Reading a nanobody interface on a glyoxalase-domain protein

A proline sits in a loop of our target, a glyoxalase/fosfomycin resistance/dioxygenase domain-containing protein from Robiginitomaculaceae. All three binding loops of the starting nanobody, its CDRs, converge on that proline, while the nanobody's framework lies against a neighbouring loop.

Target sequence: MHGLRLNQVTLGAIDFAASVLFYQNLGLKLIVDSAPRYARFEFPASAEVSDPATLSLHGVEAGWTAPADWPLIYFEVDDVAEFLTDAGIVPLASPEMKSYLWEEADILDPSGNKIRIFKAGAARRFPPWRID

Starting nanobody: QWQLVESGGGLVQAGGSLRLSCTASGFTISNILAGWYRQTAGNEREWVALILPGGSTNYADSVKGRFTISRDNAKNTVYLQMNSLKPEDTAVYYCTAMVYSKSKSGGQYWGQGTPVTVSS

Predicted complex (target, then binder):
């Protein structure tokens, strides 16, 4: 797997300025500002992350519709309820612990992009049923 | 000052209908994400219906086919038409909108809520 990394997700933005403010409110750092057509953000740095992922926004027309089901984009946090409360966002349903040991809640951004906020910790990569 | 004001709640018999209204003041409701959540006593708010920028609509499974969300840009108002009401629909209904500007923190804004009681 030399040189292969999942680095960036790209989302459509109908109200571009509102979308930029939304992702900044989640804690992302705006690193490229080419409004209203394009912006790029870096996820917050942490002790475990030396090469944080990025998210980009592309401006789209009002008739654009975000995909409803797939692909599903996951943002990992340390505490799902606390993160959402601090961001001032009420999820589509209350956070729920899943049988695969992840706690999850889904939100929508201003353009209707669905994001799954989750906490998995070690279970993201090392669940009890991991093969190897 | 930015406000969302709900109206139209009340007491209704099971099988009945109500229409909720949510009027925005201080900002324009067109082309932003807006919608309805509801809350029963002792529980957190849950999603009911959303109208997206561009006009697409989304519904919680429990209300699909019975509830319809719409938006009237001329009146700066979002509606929730609730048909075939069930006792399980009893809740306080809250209007919400995703509103951002340079002069305020970004956020999801809420009305004060309008109670709906569906008697069996």
């Amino acid at each position: 797997m030399h040189g292969l990394r999942l680095n960036q997700v790209t989302l459509g933005a109908i109200d571009f300025a509102a979308s930029v403010l939304f992702y900044q409110n989640l804690g992302l750092k705006l690193i490229v500002d080419s409004a209203p057509r394009y912006a790029r953000f870096e996820f917050p740095a942490s002790a475990e992350v030396s090469d944080p992922a990025t998210l980009s926004l592309h401006g789209v027309e009002a008739g654009w519709t975000a995909p409803a089901d797939w692909p599903l984009i996951y943002f990992e946090v340390d505490d799902v309820a606390e993160f959402l409360t601090d961001a001032g966002i009420v999820p589509l349903a209350s956070p729920e612990m899943k049988s695969y040991l992840w706690e999850e809640a889904d939100i929508l951004d201003p353009s209707g992009n669905k994001i799954r906020i989750f906490k998995a910790g070690a279970a993201r990569r090392f669940p009890p049923w991991r093969i190897d | 000052q930015w406000q969302l004001v709900e109206s139209g709640g009340g007491l209704v018999q099971a099988g009945g209908s109500l229409r909720l209204s949510c009027t925005a003041s201080g900002f324009t409701i067109s082309n932003i994400l807006a919608g309805w959540y509801r809350q029963t006593a002792g529980n957190e708010r849950e999603w009911v219906a959303l109208i997206l920028p561009g006009g697409s609509t989304n519904y919680a499974d429990s209300v699909k086919g019975r509830f319809t969300i719409s938006r009237d840009n001329a009146k700066n108002t979002v509606y929730l038409q609730m048909n075939s009401l069930k006792p399980e629909d009893t809740a306080v209904y809250y209007c919400t909108a995703m509103v951002y500007s340079k002069s305020k923190s970004g956020g999801q804004y809420w009305g004060q809520g309008t109670p709906v009681t569906v008697s069996s």

The structures and binding effects described here all come from computational prediction, and none from experiment. Residues are numbered sequentially along each chain, without an antibody numbering scheme. Each variant is made from and compared with the current lead, initially the starting nanobody.

Q: In the binder's CDR3, Met98 rests against target Phe22 and Pro110, and Gln108 hydrogen-bonds to the backbone of target Val90. What does Met98Val/Gln108Ile do?

A: The variant ranks far lower and cannot be placed reliably on the target. Valine probably lacks methionine's reach, and isoleucine's side chain cannot hydrogen-bond, but either edit could be responsible.

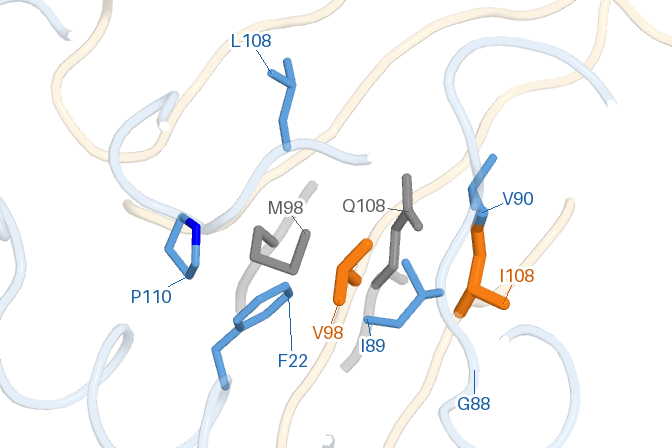
Met98Val/Gln108Ile is shown near target Phe22, Val90 and Pro110, with old side chains gray, new ones orange and target residues blue. The close-ups each come from a single predicted structure, whose polar contacts are dashed; the text follows the consensus of the predictions, so the two can differ.

Q: In CDR2, binder Pro53 lies against target Ile14, Pro110 and Ser111, and binder Ser56 hydrogen-bonds to target Thr65. How does Pro53Gly/Ser56Gly fare?

A: It is expected to be a much weaker binder, with no dependable binding arrangement. Two glycines remove side-chain contacts and may also loosen the loop.

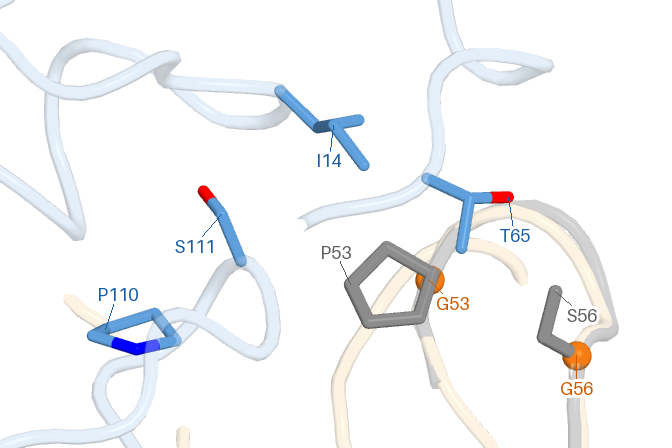
Pro53Gly/Ser56Gly is laid onto the earlier pose beside target Ile14, Thr65, Pro110 and Ser111.

Q: Next to that proline, binder Gly54 makes a backbone-to-backbone hydrogen bond with target Ala62. What about Pro53Val/Gly54Val?

A: It ranks far lower, and its position on the target is uncertain. Proline and glycine often support turns that branched valines fit poorly, so the loop may change shape.

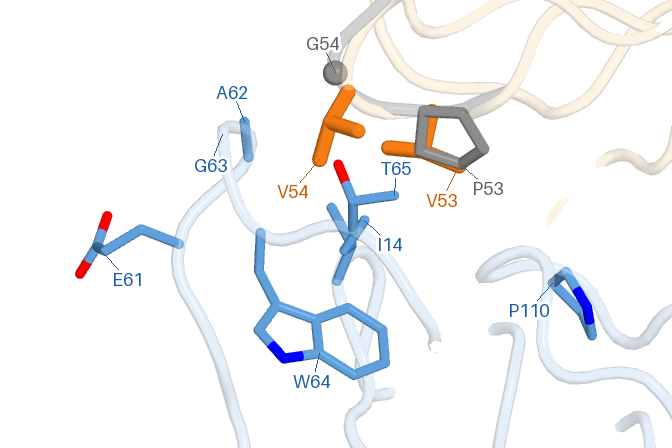
Pro53Val/Gly54Val is overlaid on the earlier pose near target Ile14, Ala62 and Pro110.

Q: Pro53Val/Ser56His changes the binder residues facing target Ile14 and Thr65. Where does it land?

A: It ranks far below the current lead, again without a reliable placement. Losing proline is the common thread in these CDR2 variants, though the larger histidine may contribute.

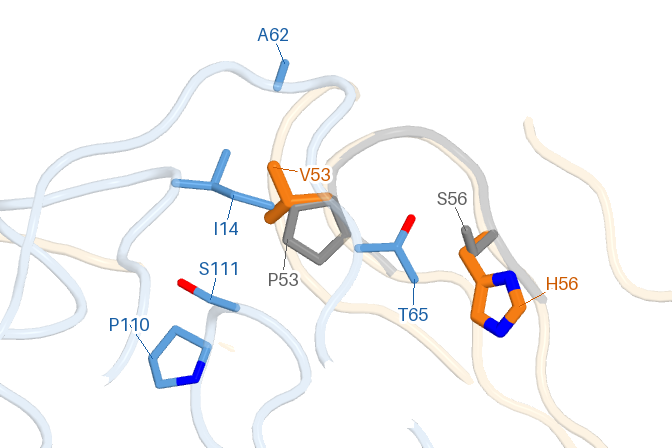
Pro53Val/Ser56His is superimposed on the earlier pose with target Ile14, Thr65 and Pro110.

Q: Binder Tyr100, in CDR3, meets the target's Pro110 and its helix residues Ala18, Leu21 and Phe22. What follows from Tyr100Gly?

A: A much weaker binder is expected, and no convincing complex forms in the prediction. The aromatic ring probably covers this nonpolar patch, which glycine would leave bare.

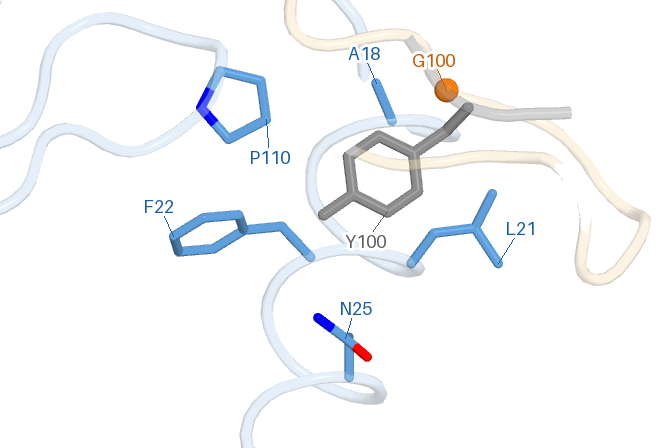
Tyr100Gly is shown with target Ala18, Leu21, Phe22 and Pro110.

Q: Further along CDR3, Ser101 grazes target Leu21, while binder Gly106 has no consistent partner. What does Ser101Gly/Gly106Thr change?

A: The ranking stays about level, and the edits are not kept. Gly101 still grazes Leu21 and Thr106 finds no regular contact, suggesting that both positions are peripheral. The bond between binder Gly54 and target Ala62 disappears.

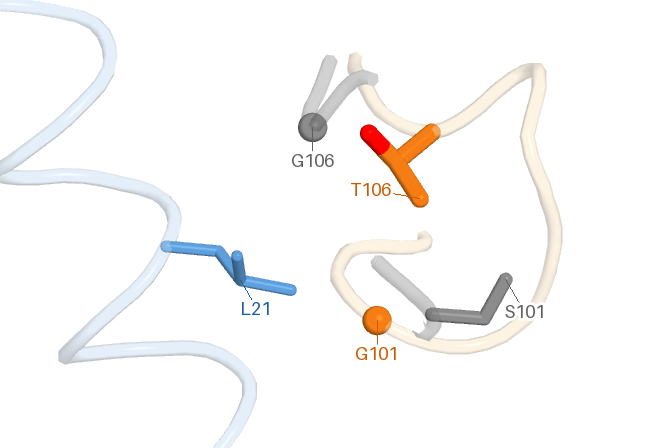
Ser101Gly/Gly106Thr is shown with target Leu21.

Q: Suppose Ser56Gly comes alone, removing the binder hydroxyl that bonds to target Thr65. What then?

A: The variant ranks about the same and is not carried forward. Gly56 loses touch with the target, and binder Gly54 loses its backbone bond, so both bonds seem dispensable. This points to the proline edit as the main problem in Pro53Gly/Ser56Gly.

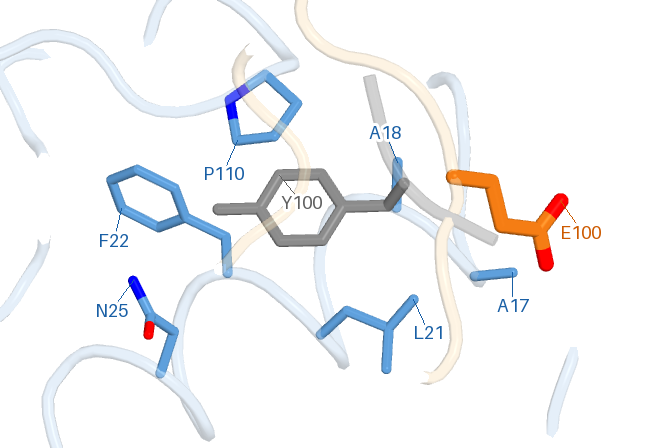
Ser56Gly is shown beside target Thr65.

Q: Return to binder Tyr100, lying across the target helix and Pro110. How does Tyr100Glu compare?

A: It ranks far lower, with no trustworthy placement. Burying a carboxylate against nonpolar side chains is probably costly, on top of losing the ring.

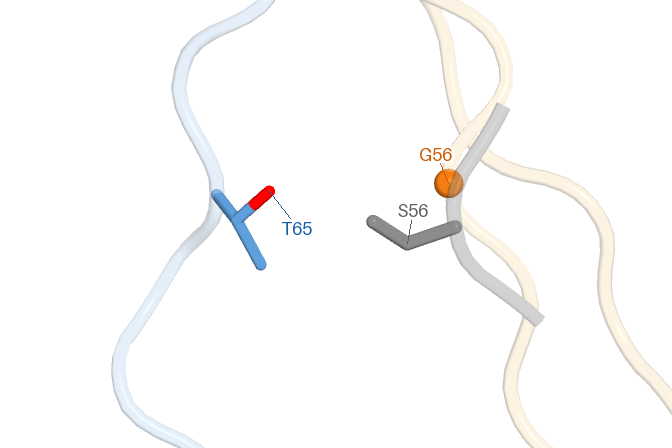
Tyr100Glu is shown among target Ala18, Leu21, Phe22 and Pro110.

Q: Binder Ser105, in CDR3, makes no lasting contact with the target. What do you expect of Ser105Pro?

A: It is expected to be a stronger binder and becomes the current lead. Pro105 brushes Leu21 and Asn25 on the target helix, while binder Gly54 loses its bond to target Ala62. Such light contacts hardly explain the gain, but proline may stiffen CDR3 in a useful shape.

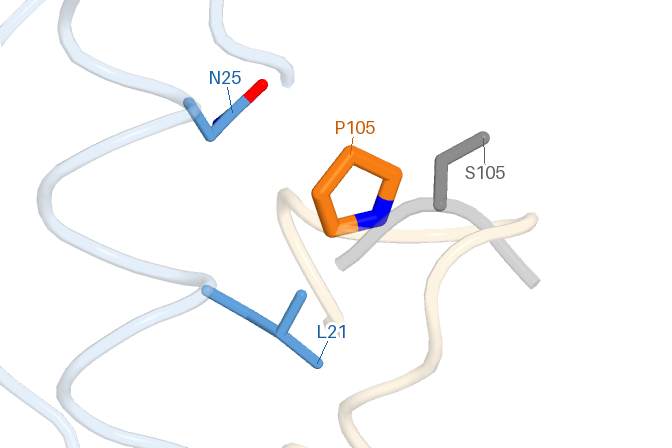
Ser105Pro is shown next to target Leu21 and Asn25.

Q: In the current lead, binder Pro53 leans on target Ile14. What happens with Pro53Ile?

A: The variant ranks far lower, and its binding geometry is unresolved. Nonpolar character alone seems insufficient here; proline's compact ring or restricted backbone probably matters.

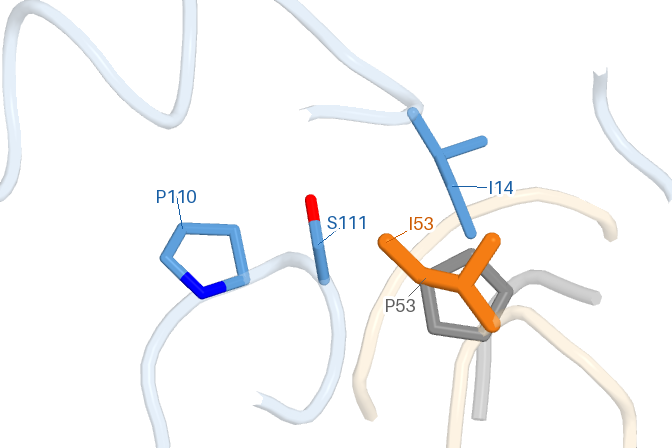
Pro53Ile is shown with target Ile14, Pro110 and Ser111.

Q: Binder Tyr100 still covers target Ala18, Leu21, Phe22 and Pro110. How does Tyr100Leu do?

A: It is expected to bind much more weakly, and the prediction settles on no clear complex. Leucine is hydrophobic too, so the patch may need tyrosine's broad, flat shape.

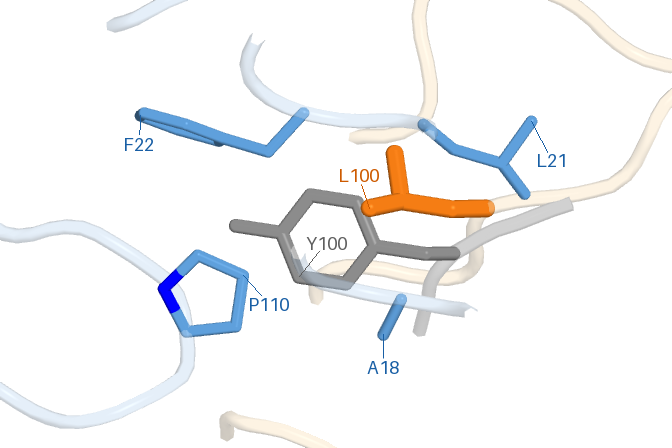
Tyr100Leu is shown against target Ala18, Leu21, Phe22 and Pro110.

Q: Binder Gly106 now skims target Asn25 and Ala87. What is the effect of Gly106Ala?

A: The ranking is essentially unchanged, and the current lead stays. Ala106 keeps no regular contact, so those glancing touches probably contribute little.

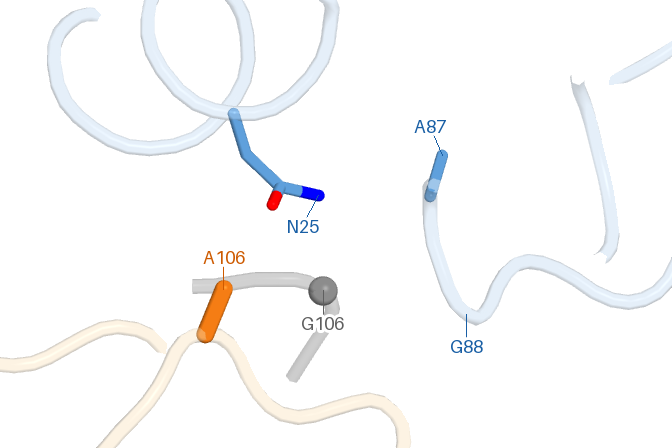
Gly106Ala is shown near target Asn25, Ala87 and Gly88.

Q: Pro53Ser puts a small polar residue where the binder meets target Ile14. Where does it rank?

A: It ranks lower and has no reliable placement, although the drop is milder than with isoleucine. Serine may fit the turn more easily while still lacking proline's rigidity and nonpolar surface.

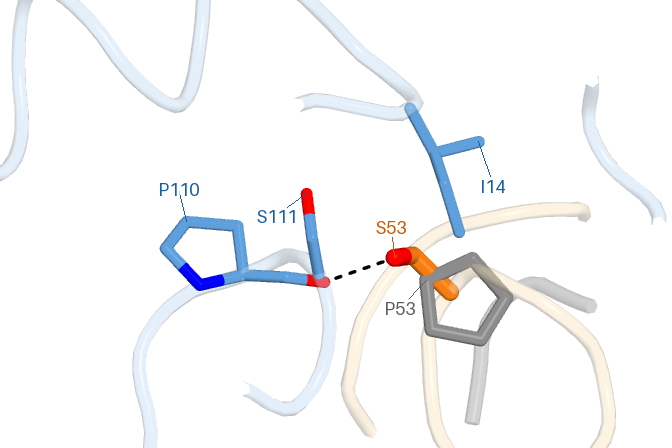
Pro53Ser is shown beside target Ile14, Pro110 and Ser111.

Q: Binder Leu50, in CDR2, lightly touches target Leu92 and Leu108, and binder Gly106 still skims target Asn25 and Ala87. What comes of Leu50Val/Gly106Ser?

A: The variant ranks higher, and both edits join the current lead. Val50 sits against Leu108 on a target strand, Ser106 brushes target Leu21, and binder Leu33 in CDR1 gains contact with target Pro110. The shorter valine may let the surfaces settle together, but neither edit is tested alone.

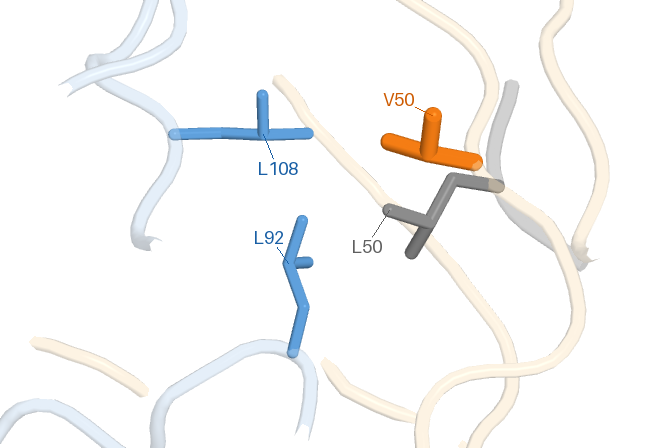
Leu50Val is shown with target Leu92 and Leu108.

Q: Binder Ser56 bonds to target Thr65, and binder Tyr100 spans the target helix and Pro110. What about Ser56Arg/Tyr100Arg?

A: This is expected to be a far weaker binder, with no well-defined position on the target. Trading the ring for a charge is the likelier cause, given the other Tyr100 variants, though Arg56 may add to it.

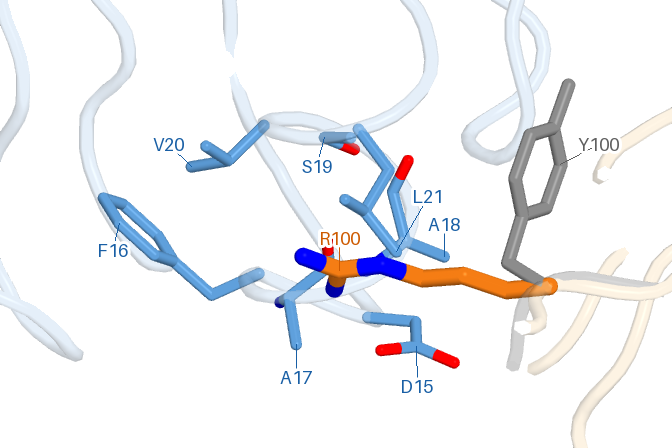
Tyr100Arg is laid onto the earlier pose near target Ala17, Ala18 and Leu21.

Q: Binder Asn58, in CDR2, has no persistent target partner. How does Asn58Arg fare?

A: It ranks far higher and becomes the current lead. Arg58 hydrogen-bonds to the backbones of target Ala66 and Gly112 and lies against target Ala68. Binder Pro53 also gains contact with target Ser111, and binder Met98 with target Leu108 and Asp109. Arginine probably reaches backbone carbonyls that asparagine cannot, bridging separate stretches of the target and seating the nanobody more snugly.

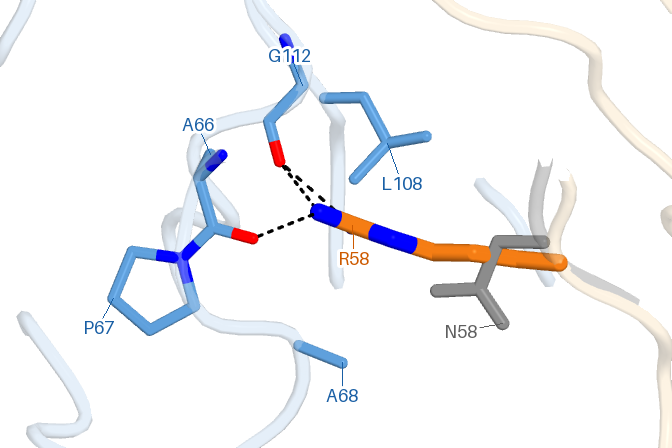
Asn58Arg is shown with target Ala66, Pro67, Ala68 and Gly112.

The best design overall carries Leu50Val/Asn58Arg/Ser105Pro/Gly106Ser. It ranks far higher than the start, and its interface is predicted with confidence.

Final nanobody: QWQLVESGGGLVQAGGSLRLSCTASGFTISNILAGWYRQTAGNEREWVAVILPGGSTRYADSVKGRFTISRDNAKNTVYLQMNSLKPEDTAVYYCTAMVYSKSKPSGQYWGQGTPVTVSS

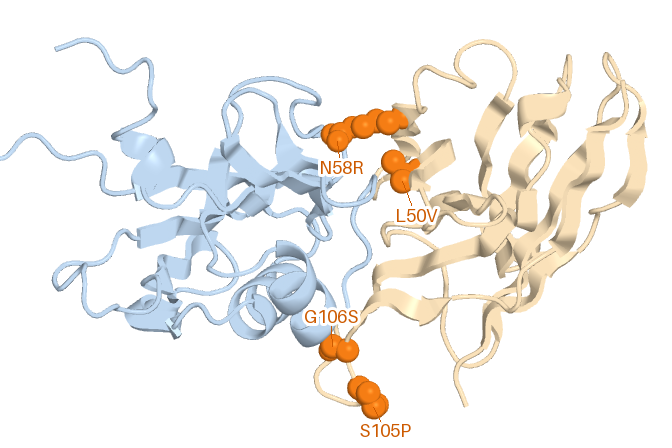
The whole final complex is shown with the target pale blue, the binder pale orange and the side chains that differ from the start as orange spheres.

For this target, the predictions favor nonpolar contact around its Leu108, Pro110 and nearby helix, bordered by hydrogen bonds to its backbone. On the binder, that means tyrosine's broad ring at 100, a compact, rigid proline at 53 and arginine's long hydrogen-bonding side chain at 58. Leu33, Val50 and Met98 supply hydrophobic surface. Binder Tyr37 and Gln108 bond to the backbone of target Val90, while binder Trp47 and Trp110 cover target Leu92 and Val90, although these contacts are not tested individually.

The predictions also favor proline at binder position 105, and they tolerate glycine at 56 and 101 and several small residues at 106. They argue against replacing Pro53 or Tyr100, even with the hydrophobic residues tried, and against exchanging Met98 and Gln108 together for branched nonpolar ones.